Designing a small helical binder for a host attachment protein

The target is a host attachment protein from Gammaproteobacteria, or possibly one domain of it. The site is a patch of beta strands bordered by loops and a helix.

The target sequence is: MTIWVVVADASKARIFSAESRNGVLVETADYLHAESRMKGRDLETDDQGRAFDSGGQGRHAMGKEQEVSEREAEIFARELCEEIDKAAKAGQFKKLYIIATPKFLGHLRAQMSTQAKSLIAGEVSKDLVNHEIQDIRKHLGDFL

The starting design is a minibinder of 63 residues: QPEVSEEEANKRWRKIRKLLKPDSPENEELAKEAKRYFVKNAASMDDEEFKKFIKRLKKKKKQ

The predicted pose of the binder on its target:
Amino acid sequence: MTIWVVVADASKARIFSAESRNGVLVETADYLHAESRMKGRDLETDDQGRAFDSGGQGRHAMGKEQEVSEREAEIFARELCEEIDKAAKAGQFKKLYIIATPKFLGHLRAQMSTQAKSLIAGEVSKDLVNHEIQDIRKHLGDFL
Amino acid sequence: QPEVSEEEANKRWRKIRKLLKPDSPENEELAKEAKRYFVKNAASMDDEEFKKFIKRLKKKKKQ
């Protein structure tokens, strides 16, 4: 019985497969959606805040980037759900566990098909996307 | 000998993934079958079995 574990936030997702509850987790896929990150304009102004000295303009640009980031997160969730839905229809897993930030989990729930949702066996509202596989497994111990 | 660590299994999977990047419909089907087989056997496949598996995949890849 194949199990999928999807670990995601607004910019990155990792998919793990296991044959059984006690099987090894294999990271079968990963996705990166760099457009969901805010631009690192604060990182560009390392010696004198040139972007911040343009305060009004910087504040306006920051608002636009936040709106773009939220839209890109919704787009990424849709793309991820399309992959999950396709795999569910193809019978690639029988149980699904989702570990995602609270906001991104909301995006995923809003866009997943009824069939894929029916296979959800557990959800964890945590940001573990950059964690090692051993740490991810520890958080799944009660579910698996 | 009987069980493969998660770290080793994932190192092996990354090698398979590089070998079978889907660049044609035929290689895409091969990649799907290889993934299913590997995930099923990942915990118990020893080094010799893995080497044989890799050789078999190389022969089946059309490009």

All structures and outcomes here are computed predictions that have not been tested experimentally.

At the start, the binder's first helix lays Glu6, Asn10, Trp13 and Arg17 along the target's stretch from Val24 to Asp30. Its second helix contributes Lys35, Phe38 and Val39, and the following loop adds Ala43. Each variant is made from and compared with the best design so far, called the parent, which stays in place unless a variant beats it.

How do Asn10→Arg in the first helix and Ala43→Asn in the loop affect the binder? The variant probably underperforms the parent by a wide margin. Asn10 hydrogen bonds to the backbone of target Leu25 and Glu27, and Ala43 rests against target Val24. After the edits, the binder cannot be placed reliably. A short amide suits exposed backbone and a long arginine may not fit there, though either edit could be responsible.

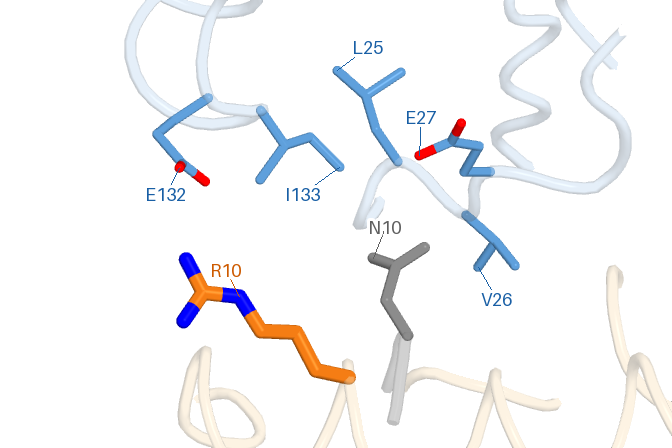
Asn10→Arg near target Leu25, Val26 and Glu27, overlaid on the parent's pose, with the old side chain gray, the new one orange and target residues blue. Throughout, dashed lines are the polar contacts of just the one model drawn; the text follows the consensus of the predictions, so the two can differ.

Would you expect Lys32→Arg, in the second helix, to help the binder engage the target? No, predicted engagement seems unaffected. The lysine has no lasting contact, and the arginine keeps the same charge while only grazing target Gln92.

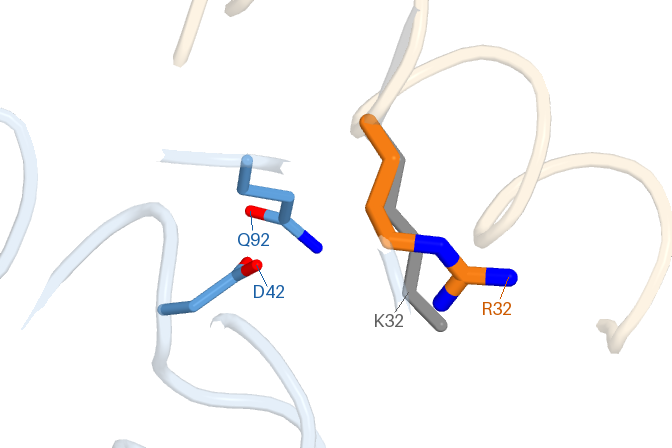
Lys32→Arg with target Asp42 and Gln92, the parent overlaid on the variant's pose.

Which binds more strongly, the parent or a variant with Pro2→Glu near the N-terminus and Phe38→Ala in the second helix? The parent is predicted to be far stronger. Pro2 has no regular partner, whereas Phe38 lies against target Val26, and the variant finds no dependable pose. Losing the ring's hydrophobic bulk is the likelier cause, although the edits are not separated.

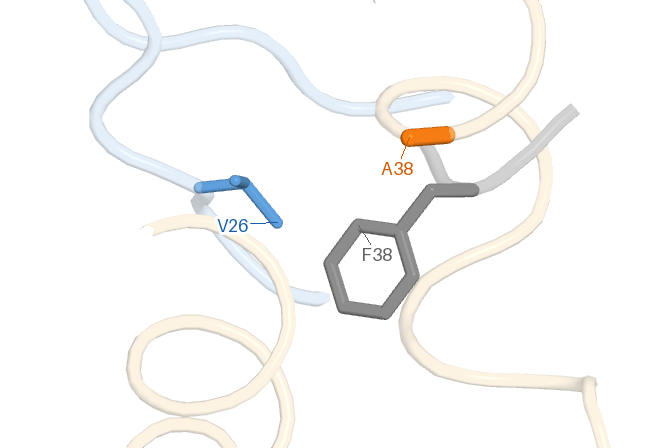
Phe38→Ala beside target Val26.

What does Pro25→Glu, early in the second helix, do to the design? It probably matches the parent. Neither side chain holds a contact with the target, so the added charge has no evident partner there.

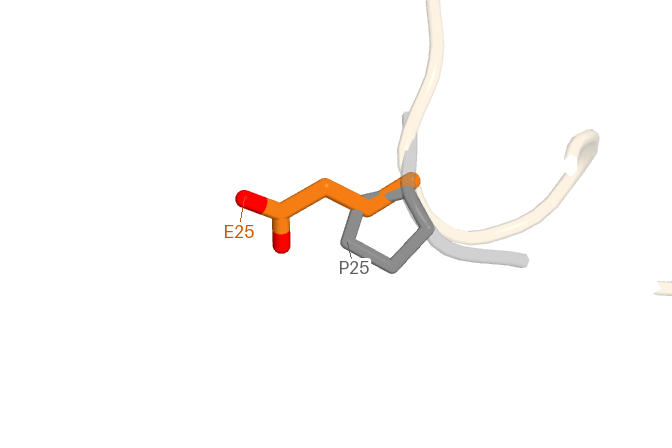
Pro25→Glu, with the parent overlaid on the variant's pose and no target residue close enough to draw.

Should Arg17→Gly in the first helix and Ala42→Gly in the loop help? No, they are predicted to hinder engagement greatly. Arg17 forms a salt bridge with target Asp30, and Ala42 brushes target Val24 and Val26. Glycine cannot make that bridge and tends to loosen helices, which may explain why the variant's placement is uncertain, though neither edit is tried alone.

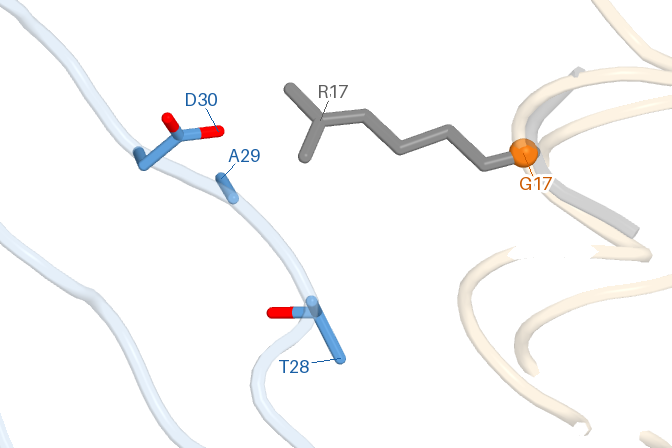
Arg17→Gly near target Thr28, Ala29 and Asp30, overlaid on the parent's pose.

How does Lys35→Arg in the second helix, together with Ala42→Arg, rank against the parent? The parent is expected to bind much more strongly. Lys35 leans on target Thr28, and Ala42 sits just within reach of target Val24 and Val26. The variant has no trustworthy pose. A bulky, charged group may be hard to fit beside those valines, but the edit at binder position 35 could also contribute.

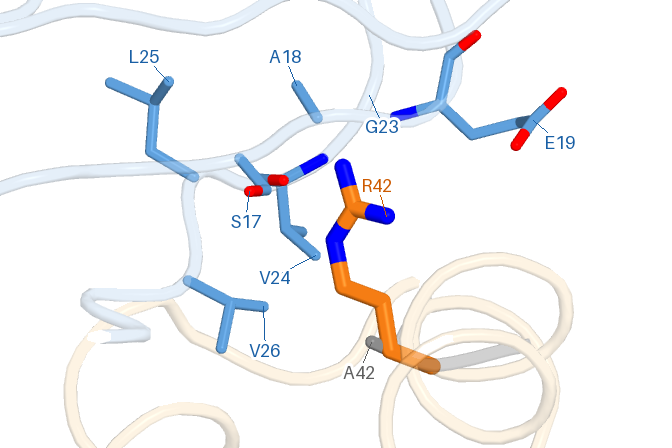
Ala42→Arg near target Ser17 to Glu19 and Gly23 to Val26, overlaid on the parent's pose.

How does the binder fare with Lys32→Arg and Arg36→Glu, both in the second helix? It probably outperforms the parent, and both edits are carried forward. Arg32 again just reaches target Gln92, while binder position 36 has no stable contact before or after. Since Lys32→Arg alone makes little difference, the gain seems to need the replacement of Arg36, alone or in combination. The contacts do not explain it.

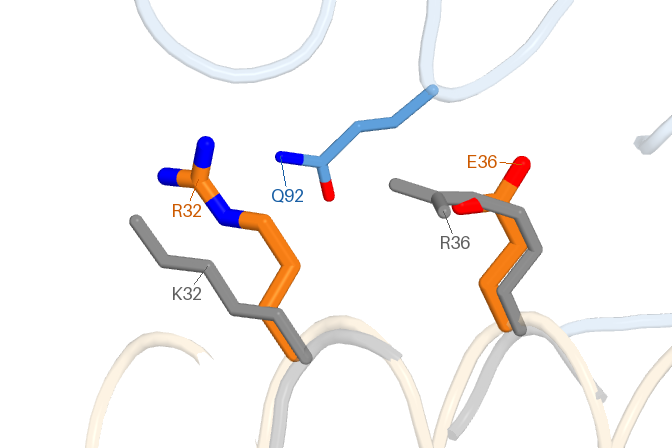
Lys32→Arg and Arg36→Glu with target Gln92.

Would Glu6→Ser in the first helix, paired with Lys35→Arg, improve engagement? No, it is predicted to suffer badly. Glu6 lies against target Val24, hydrogen bonds to the backbone of target Leu25 and forms a salt bridge with target Arg137. The variant cannot be positioned with confidence. Serine lacks both the reach and the charge for those jobs, although replacing Lys35 beside target Thr28 may share the blame.

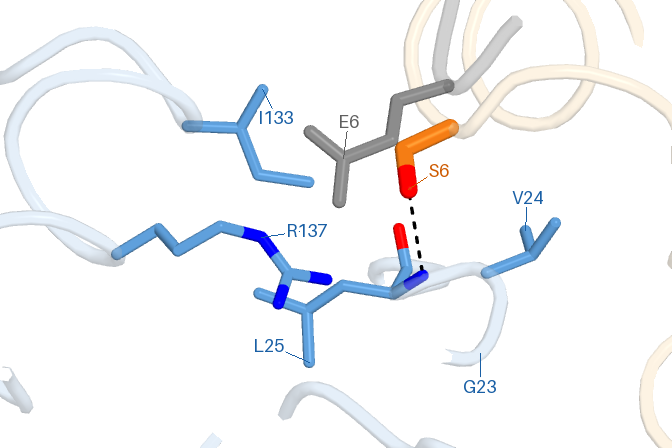
Glu6→Ser with target Val24, Leu25, Ile133 and Arg137.

Which is stronger, the parent or Lys21→Pro, in the loop after the first helix? Neither, as their predicted binding looks equivalent. Neither residue keeps a target contact, and the loop appears to tolerate proline's restricted backbone.

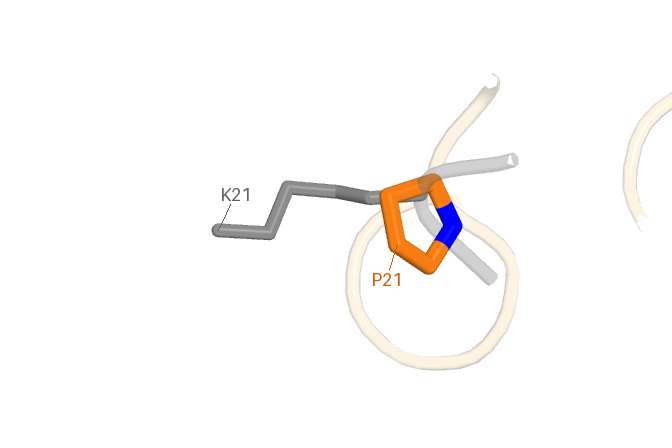
Lys21→Pro, with no target residue near enough to show.

What is the effect of Trp13→Met, midway along the first helix? The variant probably outperforms the parent, and it becomes the new parent. Methionine keeps tryptophan's packing against target Val26 and Thr28 but gives up its hydrogen bond to the backbone of target Glu27. Binder Arg17 now bonds to that backbone and settles against target Thr28 and Ala29, while binder Phe38 loses its contact with target Val26. A slimmer, flexible side chain may let Arg17 approach the strand, so an edit's effect can lie partly with its neighbors.

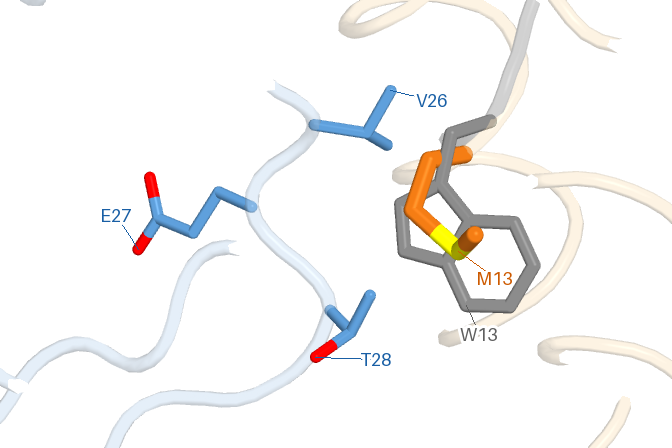
Trp13→Met with target Val26, Glu27 and Thr28.

Does Pro25→Glu help on this new parent? No, modelled engagement seems unchanged. The position still has no regular partner on the target. Binder Val39 picks up packing against target Val26, but an extra contact need not mean a better design.

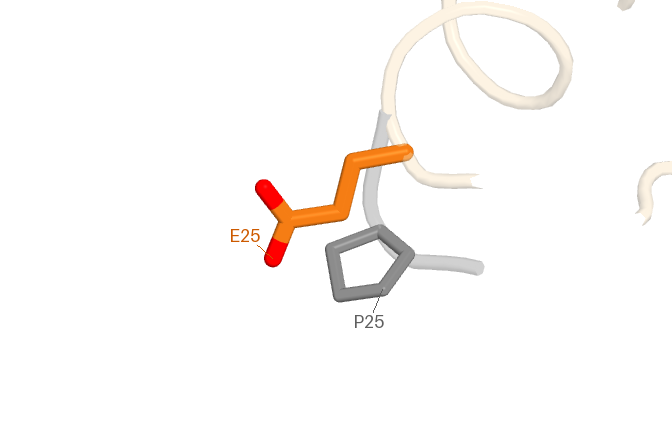
Pro25→Glu, with no target residue within drawing range.

Where does a variant with Val4→Ala, near the N-terminus, and Lys35→Leu rank? The parent is predicted to bind far more strongly. Ala4 loses valine's light touch on target Val24. Lys35 both lies against target Thr28 and hydrogen bonds to its backbone, whereas leucine hardly reaches it. Binder Met13 also loses target Thr28, and Arg17 loses its bond to target Glu27. Leucine's side chain cannot donate a hydrogen bond, which plausibly loosens this whole region, though the two edits are not tested apart.

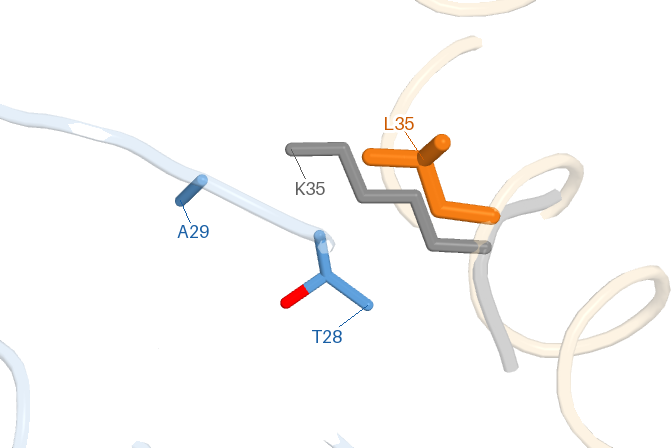
Lys35→Leu with target Thr28 and Ala29.

How do Met13→Ser and, late in the second helix, Lys40→Val affect the binder? It probably falls far below the parent. Met13 covers target Val26 and Thr28, and Lys40 lies against target Glu19. Both replacements are shorter and may leave those surfaces bare, but no reliable pose shows which loss matters.

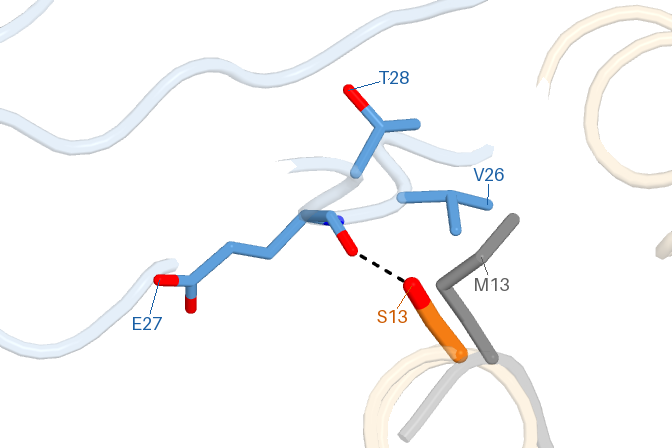
Met13→Ser with target Val26, Glu27 and Thr28.

Would you expect Met13→Leu to help? No, it should severely hinder predicted engagement. Leucine still meets target Val26 and Thr28 and even adds Glu27, but binder Lys35 loses its packing against target Thr28. Size alone is an unlikely cause, since the larger tryptophan is tolerated. Leucine's forked, nonplanar end may sit awkwardly where a flexible chain or a flat ring can fit.

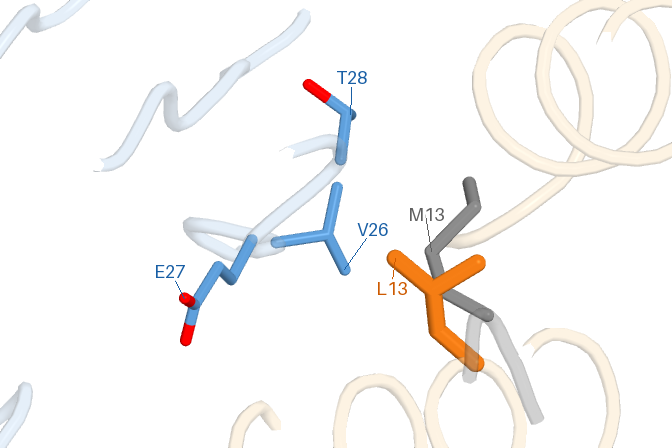
Met13→Leu with target Val26, Glu27 and Thr28.

Which binds more strongly, the parent or Glu3→Arg, near the N-terminus? Neither, as they look equivalent in the prediction. The charge reverses at a position with no persistent target contact in either form.

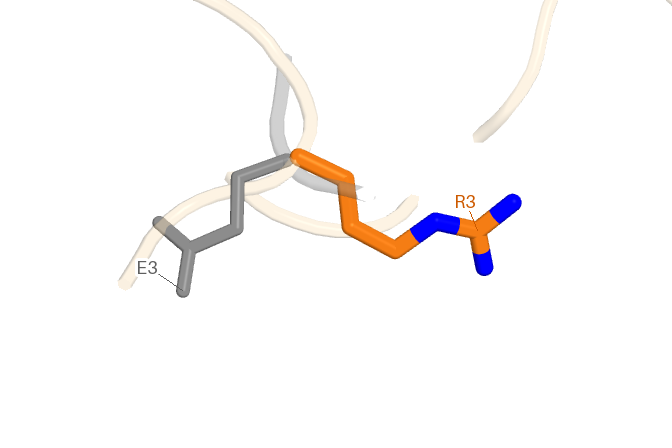
Glu3→Arg, with no target residue close enough to appear.

How does Arg17→His, combined with Val39→Tyr in the second helix, compare with the parent? It probably performs much worse. Arg17 runs along the target from the Glu27 backbone to its salt bridge with Asp30, and Val39 sits against target Ser17. The variant has no convincing placement. Histidine is shorter and mostly uncharged, and tyrosine may crowd the space valine fills, so either could be at fault.

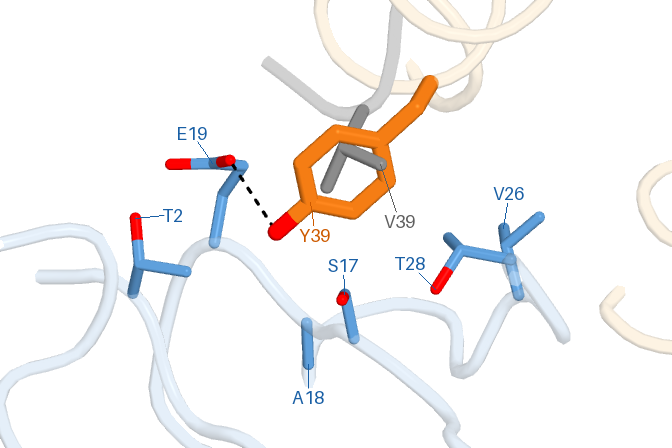
Val39→Tyr with target Ser17, Ala18, Glu19, Val26 and Thr28.

Should Glu28→Pro and Glu36→Lys, both in the second helix, help the binder engage? No, computed engagement seems about the same. Proline removes a negative charge that lies close to target Glu83. In this parent Glu36 touches and hydrogen bonds to target Gln92, and lysine does neither. Elsewhere, binder Val39 gains packing against target Val26 while Lys35 loses it against target Thr28. The gains and losses may cancel, or each may matter little here.

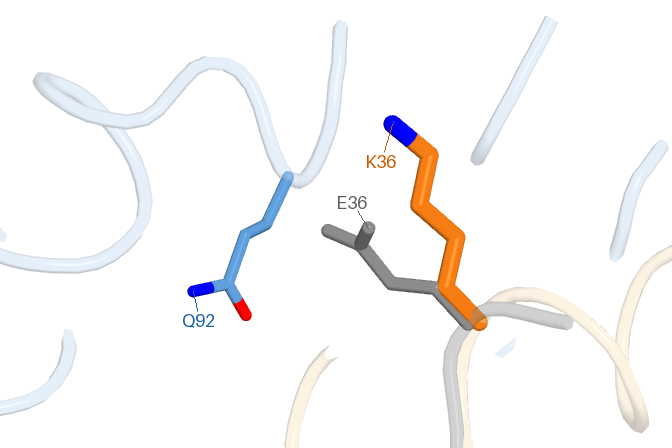
Glu36→Lys with target Gln92.

Which binds more strongly, the parent or a variant with Glu6→Asn and Val39→Ser? The parent is expected to be far stronger. Its Glu6 nestles among target Val24, Leu25 and Ile133 while keeping its backbone bond and salt bridge. Asparagine removes the charge and some reach, and serine offers less packing surface than Val39 to target Ser17. Either loss might account for the variant's unresolved pose.

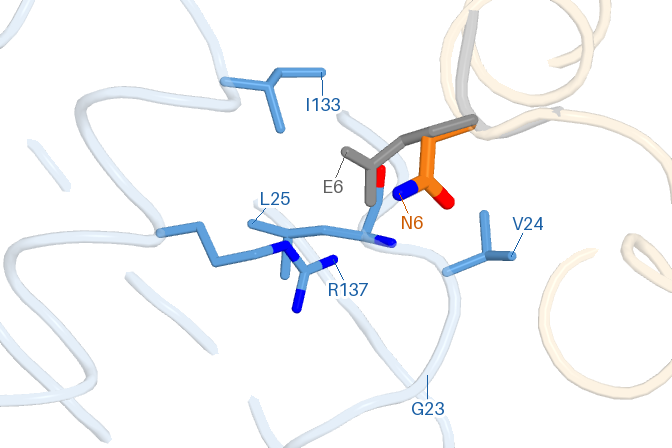
Glu6→Asn near target Val24, Leu25, Ile133 and Arg137, overlaid on the parent's pose.

How do Lys21→Pro in the loop and Ile54→Met in the third helix affect the binder? The variant probably outperforms the parent, and both edits are kept. Neither position holds a target contact before or after, so the contacts offer no explanation. Lys21→Pro alone makes little difference on an earlier parent, which suggests a role for Met54 or for the combination, perhaps through the binder's own fold.

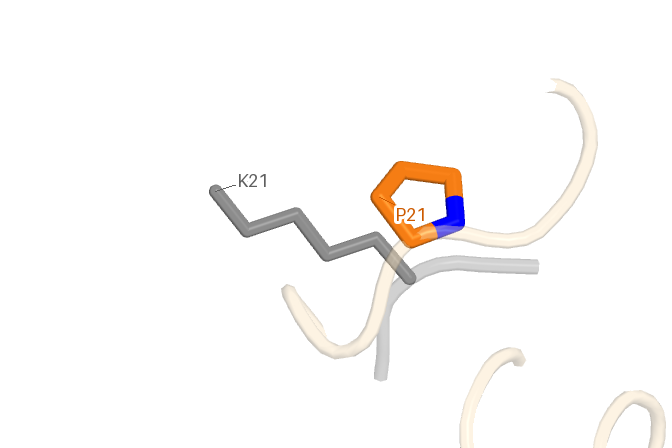
Lys21→Pro, with no target residue close enough to draw.

This last variant is the best design overall, and it is predicted to be far better than the start, with a confidently modelled interface. It carries Trp13→Met, Lys21→Pro, Lys32→Arg, Arg36→Glu and Ile54→Met.

The final sequence is: QPEVSEEEANKRMRKIRKLLPPDSPENEELAREAKEYFVKNAASMDDEEFKKFMKRLKKKKKQ

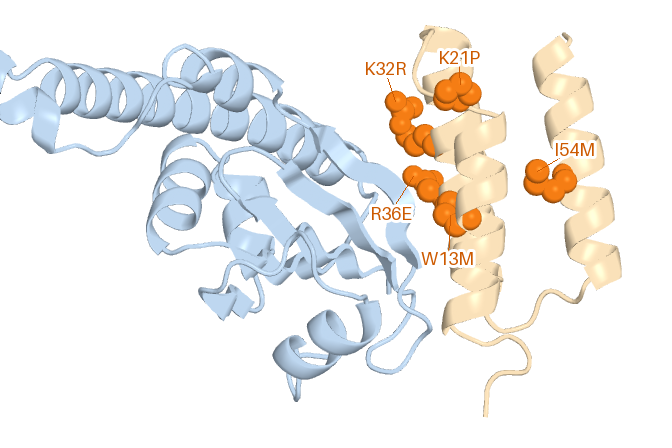
The whole final complex, with the target pale blue, the binder pale orange and the side chains that differ from the start shown as orange spheres.

What does this target want from a binder? The predictions favor a helix that follows the target from Val24 to Asp30, bonding to its backbone and covering its side chains. Binder position 6 suits a glutamate, which reaches both the backbone of target Leu25 and the charge of target Arg137. Position 10 suits a short amide that bonds to the backbone of target Leu25 and Glu27. Position 13 does best with a flexible, unbranched methionine over target Val26 and Thr28, and position 17 with an arginine that spans from the target's Glu27 backbone to Asp30.

On the second helix, the predictions favor a lysine at 35 against target Thr28 and a compact valine at 39 against target Ser17 and Ala18. Binder Arg32 and Lys40 add contacts with target Gln92 and Glu19, respectively. Binder positions 3, 21 and 25 tolerate change, and edits without a target contact can still help.

The clearest thing to avoid is leucine at binder position 13. The other warnings come from paired edits and are less certain. They argue against shortening or neutralizing binder Glu6 or Arg17, replacing Asn10 or Lys35, shrinking Met13 or Phe38, and making Val39 or Ala42 either much larger or smaller.